The target was a carboxymuconolactone decarboxylase family protein from Lactobacillales.

Target sequence: MLETMPSNQKHLATFLADNCFGDYFTREGLTAQERELLIVAMLASMGGADVQLKGHIRNNDRIGNKKERLIETITILLPFIGYPRTLTALTCINEILPEKNKSSEKSSGVKSRSNLKNN

Starting nanobody, numbered sequentially along its chain: QVQLVESGGGLVQAGDSLRLACAASGITFSNSAMGWFRQAPGKEREYIARISASDGKAYYADSVKGRYTISRDNAKNTAYLQMNSLKPEDTANYYCAAAVYEYEGPYLVYSDYWGQGTQVTVSS

Modelled complex:
Amino acid sequence: MLETMPSNQKHLATFLADNCFGDYFTREGLTAQERELLIVAMLASMGGADVQLKGHIRNNDRIGNKKERLIETITILLPFIGYPRTLTALTCINEILPEKNKSSEKSSGVKSRSNLKNN
Amino acid sequence: QVQLVESGGGLVQAGDSLRLACAASGITFSNSAMGWFRQAPGKEREYIARISASDGKAYYADSVKGRYTISRDNAKNTAYLQMNSLKPEDTANYYCAAAVYEYEGPYLVYSDYWGQGTQVTVSS
Repeated sequence: MLETMPSNQKHLATFLADNCFGDYFTREGLTAQERELLIVAMLASMGGADVQLKGHIRNNDRIGNKKERLIETITILLPFIGYPRTLTALTCINEILPEKNKSSEKSSGVKSRSNLKNN
Repeated sequence: QVQLVESGGGLVQAGDSLRLACAASGITFSNSAMGWFRQAPGKEREYIARISASDGKAYYADSVKGRYTISRDNAKNTAYLQMNSLKPEDTANYYCAAAVYEYEGPYLVYSDYWGQGTQVTVSS
């Protein structure tokens, strides 16, 4: 069930939706997937925008940018935004996209420097 | 769960009209910006039209301006695309899309959604 928004706040939701549609869906220079990766990167870099970041993480997953791709995206940010913001972004990713039905610590095809073979 | 379901597609002849509908459920429709896109075989998805949540203002891509009209009925949670003077090059799968900020108090949370599409085929 959707929550009812206080009536004196509804205009912000409609303004944001209208700007988002006009800014994202009608432009052709980047794909939707590319734009959403950039939005995750920008929100992670800003700090203090965890709610918005989580919403866009969910949207990225829905449009095909899966968890692995999001992790790679924030990994590239590390030298530019530092560990605290990178780790906060990782926390947001893990919260929205947890490994709920699989808790296995083992991974087929994972290579280790100690005793693993290449795959 | 959120669904956008397009309907109204079909086979028509050049010069005919069709009206597409996009019935939405699971979203706060009055807060949603709505739009239509199309994709012909072998081509990229093309933006066609959108209608604002805040004021109901309609916007159109040049390829359909003057021939298509987008509208919304918030009471029925439905967006419409009236397509007039159809041409064979309008043949495509037509998709409804929505962008919405939902209230999950105290937060506004962004989501966007796409329908599965409805086929429009215009024969010469």

All structures and changes in binding reported here were computed rather than measured.

## Round 1: S111->E

The first replacement, S111->E, altered a CDR3 serine that only grazed target N59 and R62. Predicted affinity decreased relative to the parent sequence, the best design so far, which was retained. The variant could not be placed reliably on the target, leaving the loss unexplained.

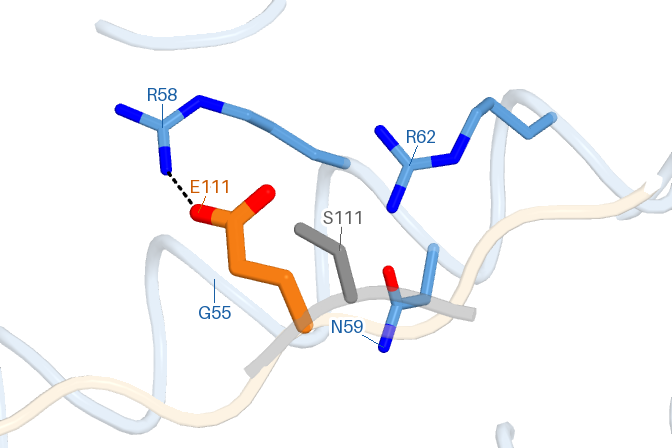
S111->E near target G55, R58, N59 and R62, with the old side chain gray, the new one orange and target residues blue. Here and below, any dashes link polar atoms that lie close in one sampled model; the text counts only contacts that most of the models share.

## Round 2: G26->M, A97->Y, Y113->W

Binder G26 in CDR1 brushed target L2, while A97 and Y113 in CDR3 rested against target F21 and R62, respectively. Compared with the parent sequence, the binder carrying all three replacements lost predicted affinity and was discarded. No dependable model of the complex emerged, and no single replacement could be blamed.

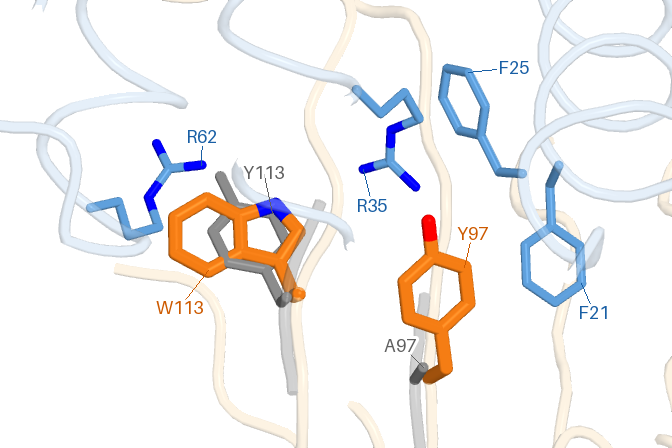
A97->Y and Y113->W with target F21, F25, R35 and R62.

## Round 3: Y101->I

Y101->I removed a CDR3 ring that lay against A13, L16 and A17 on a target helix. The variant was predicted to bind more loosely and was set aside. Its binding geometry was too uncertain to suggest why.

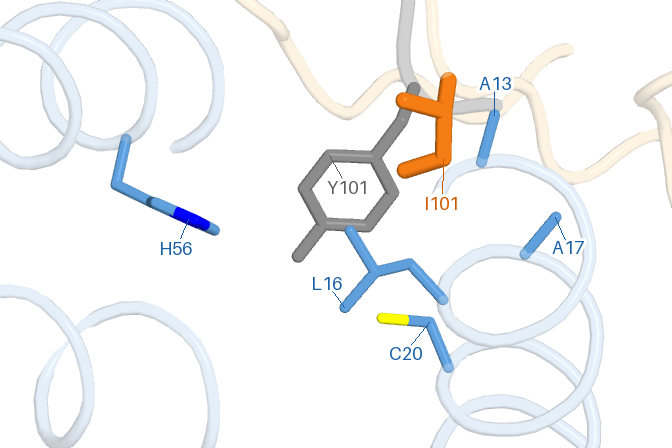
Y101->I beside target A13, L16 and A17.

## Round 4: Y101->G, S111->E, D112->V

This round combined Y101->G, facing that same helix, with S111->E and D112->V. Binder D112 had contacted target F25 and hydrogen-bonded to N59 and R62, but sat near the like-charged target E36. Predicted affinity improved, and the variant became the parent sequence.

Binder E111 formed salt bridges with target R58 and R62, V112 kept the backbone hydrogen bonds and leaned on target N59, and G101 scarcely met the helix. Better charge complementarity and a more flexible loop may both have helped. Credit could not be divided, and since S111->E had fared worse alone, any benefit from it apparently depended on the accompanying changes.

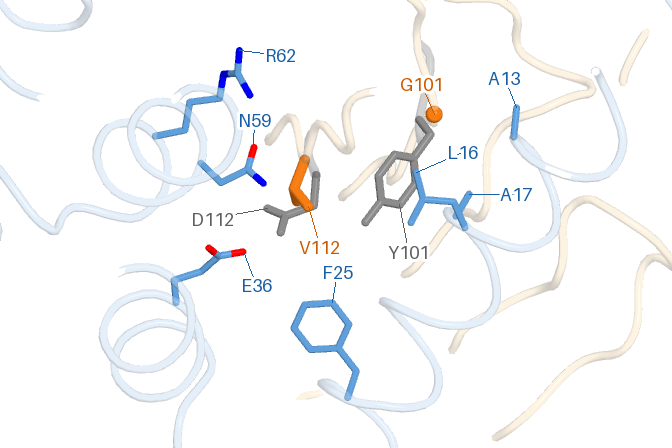
D112->V and Y101->G with target A13, L16, A17, E36, N59 and R62.

## Round 5: Y103->W

Y103->W enlarged a CDR3 residue that touched target M5 and hydrogen-bonded to Q9. The predicted change in binding was negligible, so the parent sequence stood. The tryptophan lay against both residues without the hydrogen bond, perhaps an even exchange of polar contact for packing.

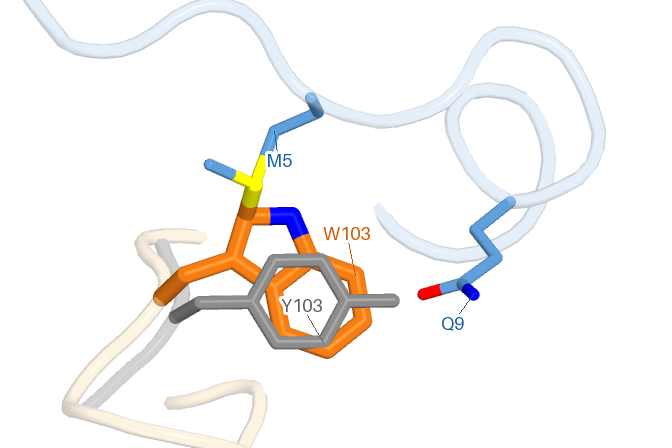
Y103->W with target M5 and Q9.

## Round 6: N31->W, G101->W, Y113->Q

Before these replacements, binder N31 in CDR1 contacted target T14, G101 skimmed the helix around target A13, and Y113 lay against target R62. The variant's predicted affinity fell below that of the parent sequence, and it was dropped.

Binder W31 reached target M5, K10 and A13, and W101 met target A13 and L16. However, binder L108 lost target L12 and A13, and Q113 hardly reached R62. The tryptophans may have displaced existing packing, although their effects were not separated from the loss of the tyrosine.

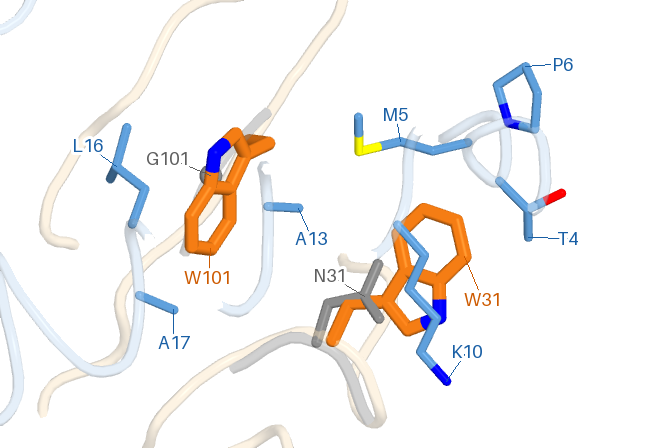
N31->W and G101->W with target M5, K10, A13 and L16.

## Round 7: G35->V

G35->V added a side chain in CDR1, where glycine made only marginal contact with target F21. In comparison to the parent sequence, predicted affinity was essentially unchanged, and glycine was kept. The valine met target F21 and T26, but binder A33 lost F21 and framework F37 lost target F25, suggesting that packing was merely redistributed.

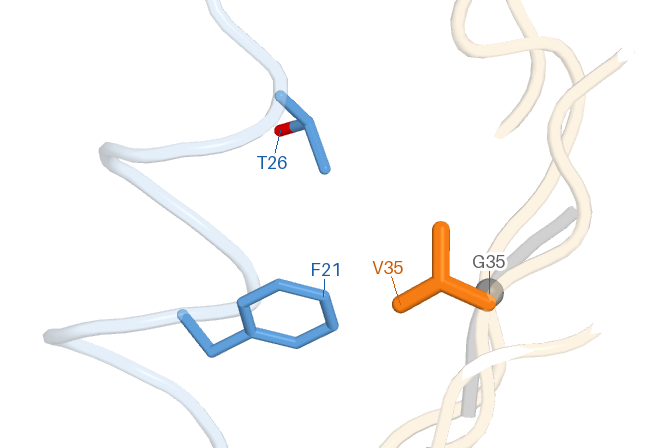
G35->V with target F21 and T26.

## Round 8: Y103->L

Y103->L put an aliphatic residue in place of the tyrosine touching target M5 and Q9. Predicted binding was about indistinguishable from that of the parent sequence, which remained in place. Leucine kept the M5 contact but not the Q9 hydrogen bond, implying that neither ring nor hydroxyl was essential in this background.

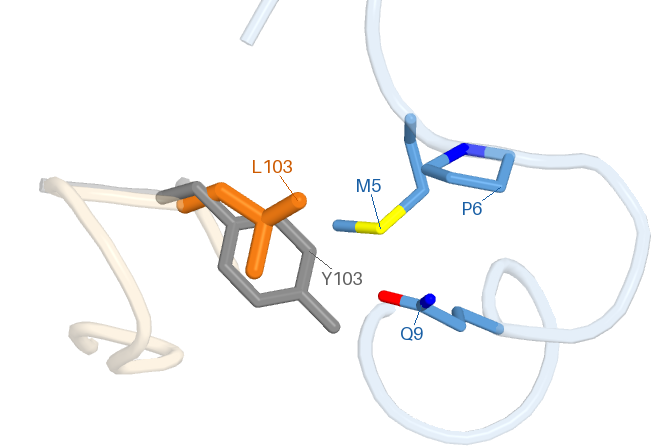
Y103->L with target M5, P6 and Q9.

## Round 9: A53->V

A53->V enlarged a CDR2 alanine that touched target T14 and hydrogen-bonded through its backbone to target D18. Modelled affinity improved, and the replacement was carried forward. Valine preserved both interactions and added packing against D18, plausibly filling space along the helix. Binder R50 also gained a salt bridge to target D23, but this had appeared in earlier variants that brought no benefit.

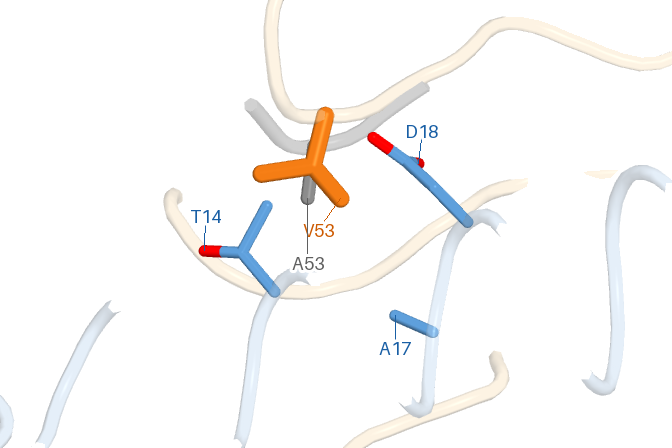
A53->V with target T14, A17 and D18.

## Round 10: Y110->R

Binder Y110 in CDR3 sat among target L16, C20, F21 and H56, hydrogen-bonding to the F21 backbone and, through its own backbone, to target N59. The computed change for Y110->R was an increase in binding, giving a new parent sequence.

Arginine retained L16, C20 and N59 and formed hydrogen bonds to H56 and the L16 backbone. Its aliphatic stem and polar tip probably suited this partly hydrophobic site. Elsewhere, binder Y103 exchanged its bond to target Q9 for contact with target M1.

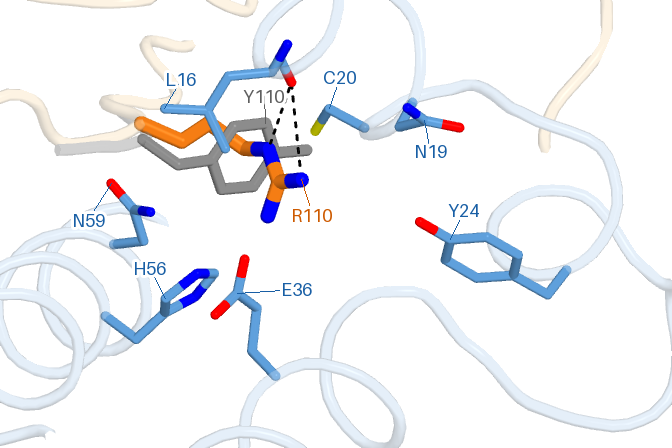
Y110->R with target L16, N19, C20, E36, H56 and N59.

## Round 11: Y103->W

Y103->W recurred with the tyrosine now lying against target M1, T4 and M5 and sharing a backbone hydrogen bond with M1. Predicted affinity decreased relative to the parent sequence, and tyrosine stayed. Tryptophan contacted only target M5 and Q9, while binder L108 lost M5. Giving up the newly acquired N-terminal contacts may explain why a previously neutral replacement now carried a cost.

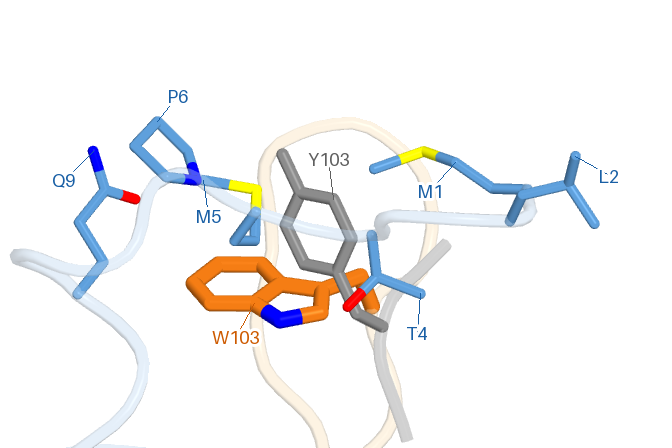
Y103->W with target M1, T4, M5 and Q9.

## Round 12: R50->S, V53->A, Y103->W

Here Y103->W, beside the target's N-terminus, accompanied two CDR2 replacements. Binder R50 had contacted target F21 and G22, hydrogen-bonded to the F21 backbone and paired with D23, while binder V53 rested on target T14 and D18. Compared with the parent sequence, this binder gained predicted affinity, and all three replacements were adopted.

S50 still touched F21, A53 kept its backbone bond to D18, and W103 merely brushed target Q9 and A13. Binder F37 and Y47 gained contact with target F25, as did binder Y59 with target G22. A smaller residue at position 50 may have let this face settle closer, though no replacement was isolated as the cause.

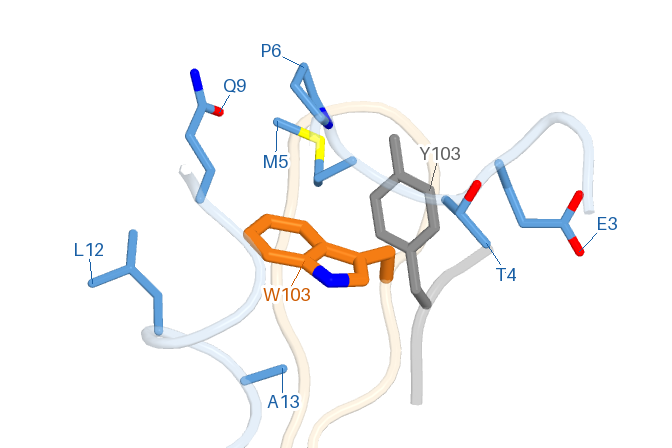
Y103->W with target M5, Q9 and A13.

## Round 13: S50->M

S50->M returned a long side chain to the CDR2 position touching target F21. Binding was predicted to be far looser, and serine was retained. Methionine contacted target D18 and F21, but binder Y59 lost target G22 and D23, and binder R110 lost a hydrogen bond to target N19. This supported the inference that bulk here hindered the fit of other residues.

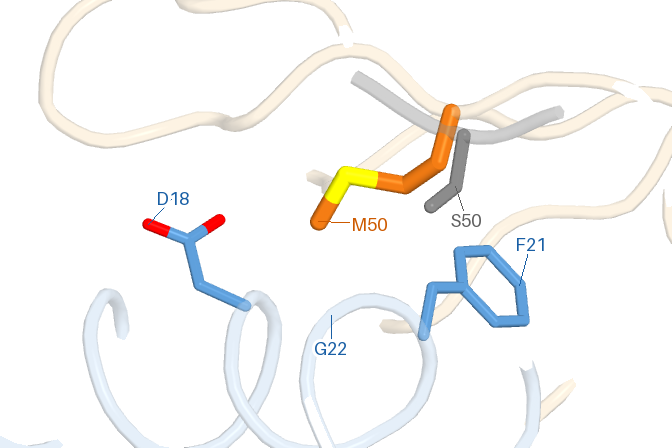
S50->M with target D18, F21 and G22.

## Round 14: Y59->F, Y107->P, Y113->F

Three binder tyrosines were replaced: Y59 in CDR2, against target G22, D23 and T26, and Y107 and Y113 in CDR3, against target V51 and R62, respectively. Predicted affinity was severely compromised, and the parent sequence stood. Proline could have distorted CDR3, or the hydroxyls could have mattered, but no trustworthy structure was obtained to distinguish these possibilities.

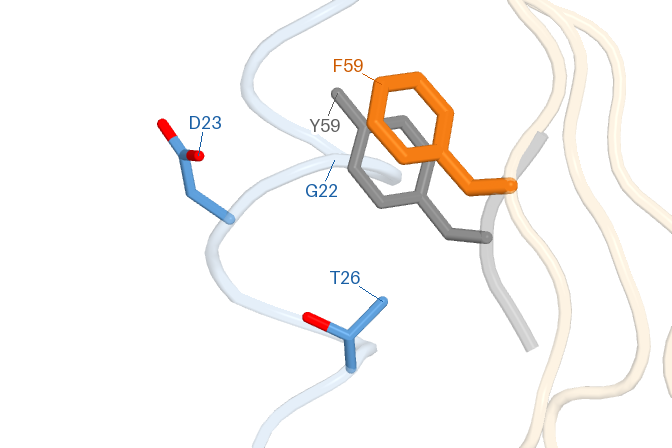
Y59->F with target G22, D23 and T26.

## Round 15: G101->I

G101->I replaced the CDR3 glycine that lightly touched target A13, L16 and A17. The computed change was a large decrease in binding, so glycine remained. Isoleucine packed against those residues, but binder A99 lost target A17, and binder E104 lost target V51 and its salt bridge to R58. Since isoleucine had also fared worse than tyrosine, its beta-branched shape may have strained the loop.

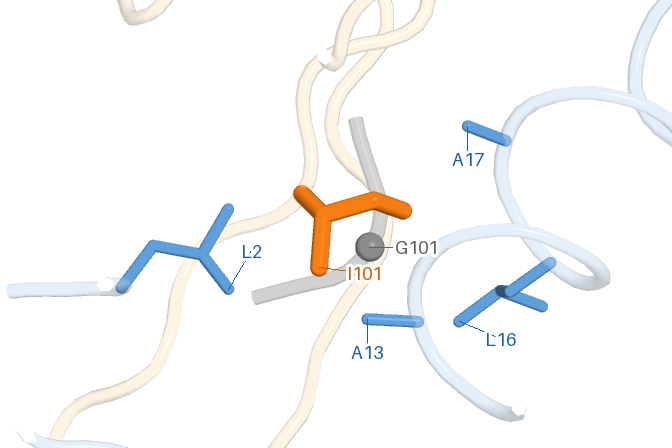
G101->I with target L2, A13, L16 and A17.

## Round 16: V112->T

V112->T exchanged a methyl for a hydroxyl on a CDR3 residue that leaned on target N59 and bonded through its backbone to N59 and R62. Predicted affinity fell sharply relative to the parent sequence, and valine was kept. Threonine made the same contacts, so these did not explain the drop, although binder E104 lost target V51. The hydroxyl may have shed water without finding a partner.

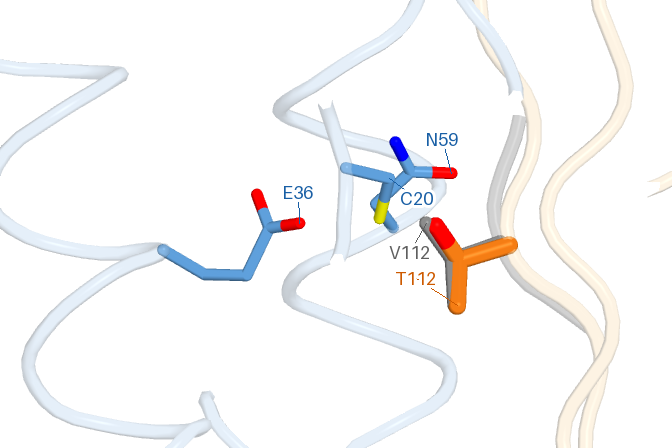
V112->T with target C20, E36 and N59.

## The resulting design and the target's preferences

The best design arose in round 12 and was predicted to bind far better than the starting nanobody. It carried R50->S, Y101->G, Y103->W, Y110->R, S111->E and D112->V.

Final sequence: QVQLVESGGGLVQAGDSLRLACAASGITFSNSAMGWFRQAPGKEREYIASISASDGKAYYADSVKGRYTISRDNAKNTAYLQMNSLKPEDTANYYCAAAVGEWEGPYLVREVYWGQGTQVTVSS

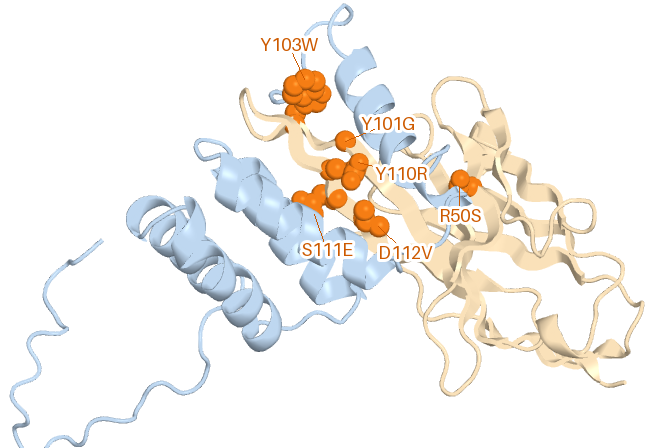
The final complex, with the target pale blue, the binder pale orange and side chains differing from the start as orange spheres.

The predictions favored a CDR3 with arginine at 110 against target L16, C20 and N19, glutamate at 111 paired with target R58 and R62, and nonpolar valine at 112 beside target N59. The glutamate and valine were favored as a set with glycine at 101. Binder L108 supplied hydrophobic packing against target L12, A13 and L16, and tyrosines 107 and 113 covered target V51 and R62.

Outside CDR3, the models favored a small residue at 50, with binder aromatics F37, Y47 and Y59 spread over the target stretch from F21 to T26, and binder positions 53 and 54 hydrogen-bonded to target D18. Valine at 53 helped when introduced alone but was untested with S50, and the preference at 103 depended on background.

The predictions argued most clearly against methionine at 50, isoleucine at 101 and threonine at 112, and more generally against added bulk that gained local contacts at the expense of neighboring ones.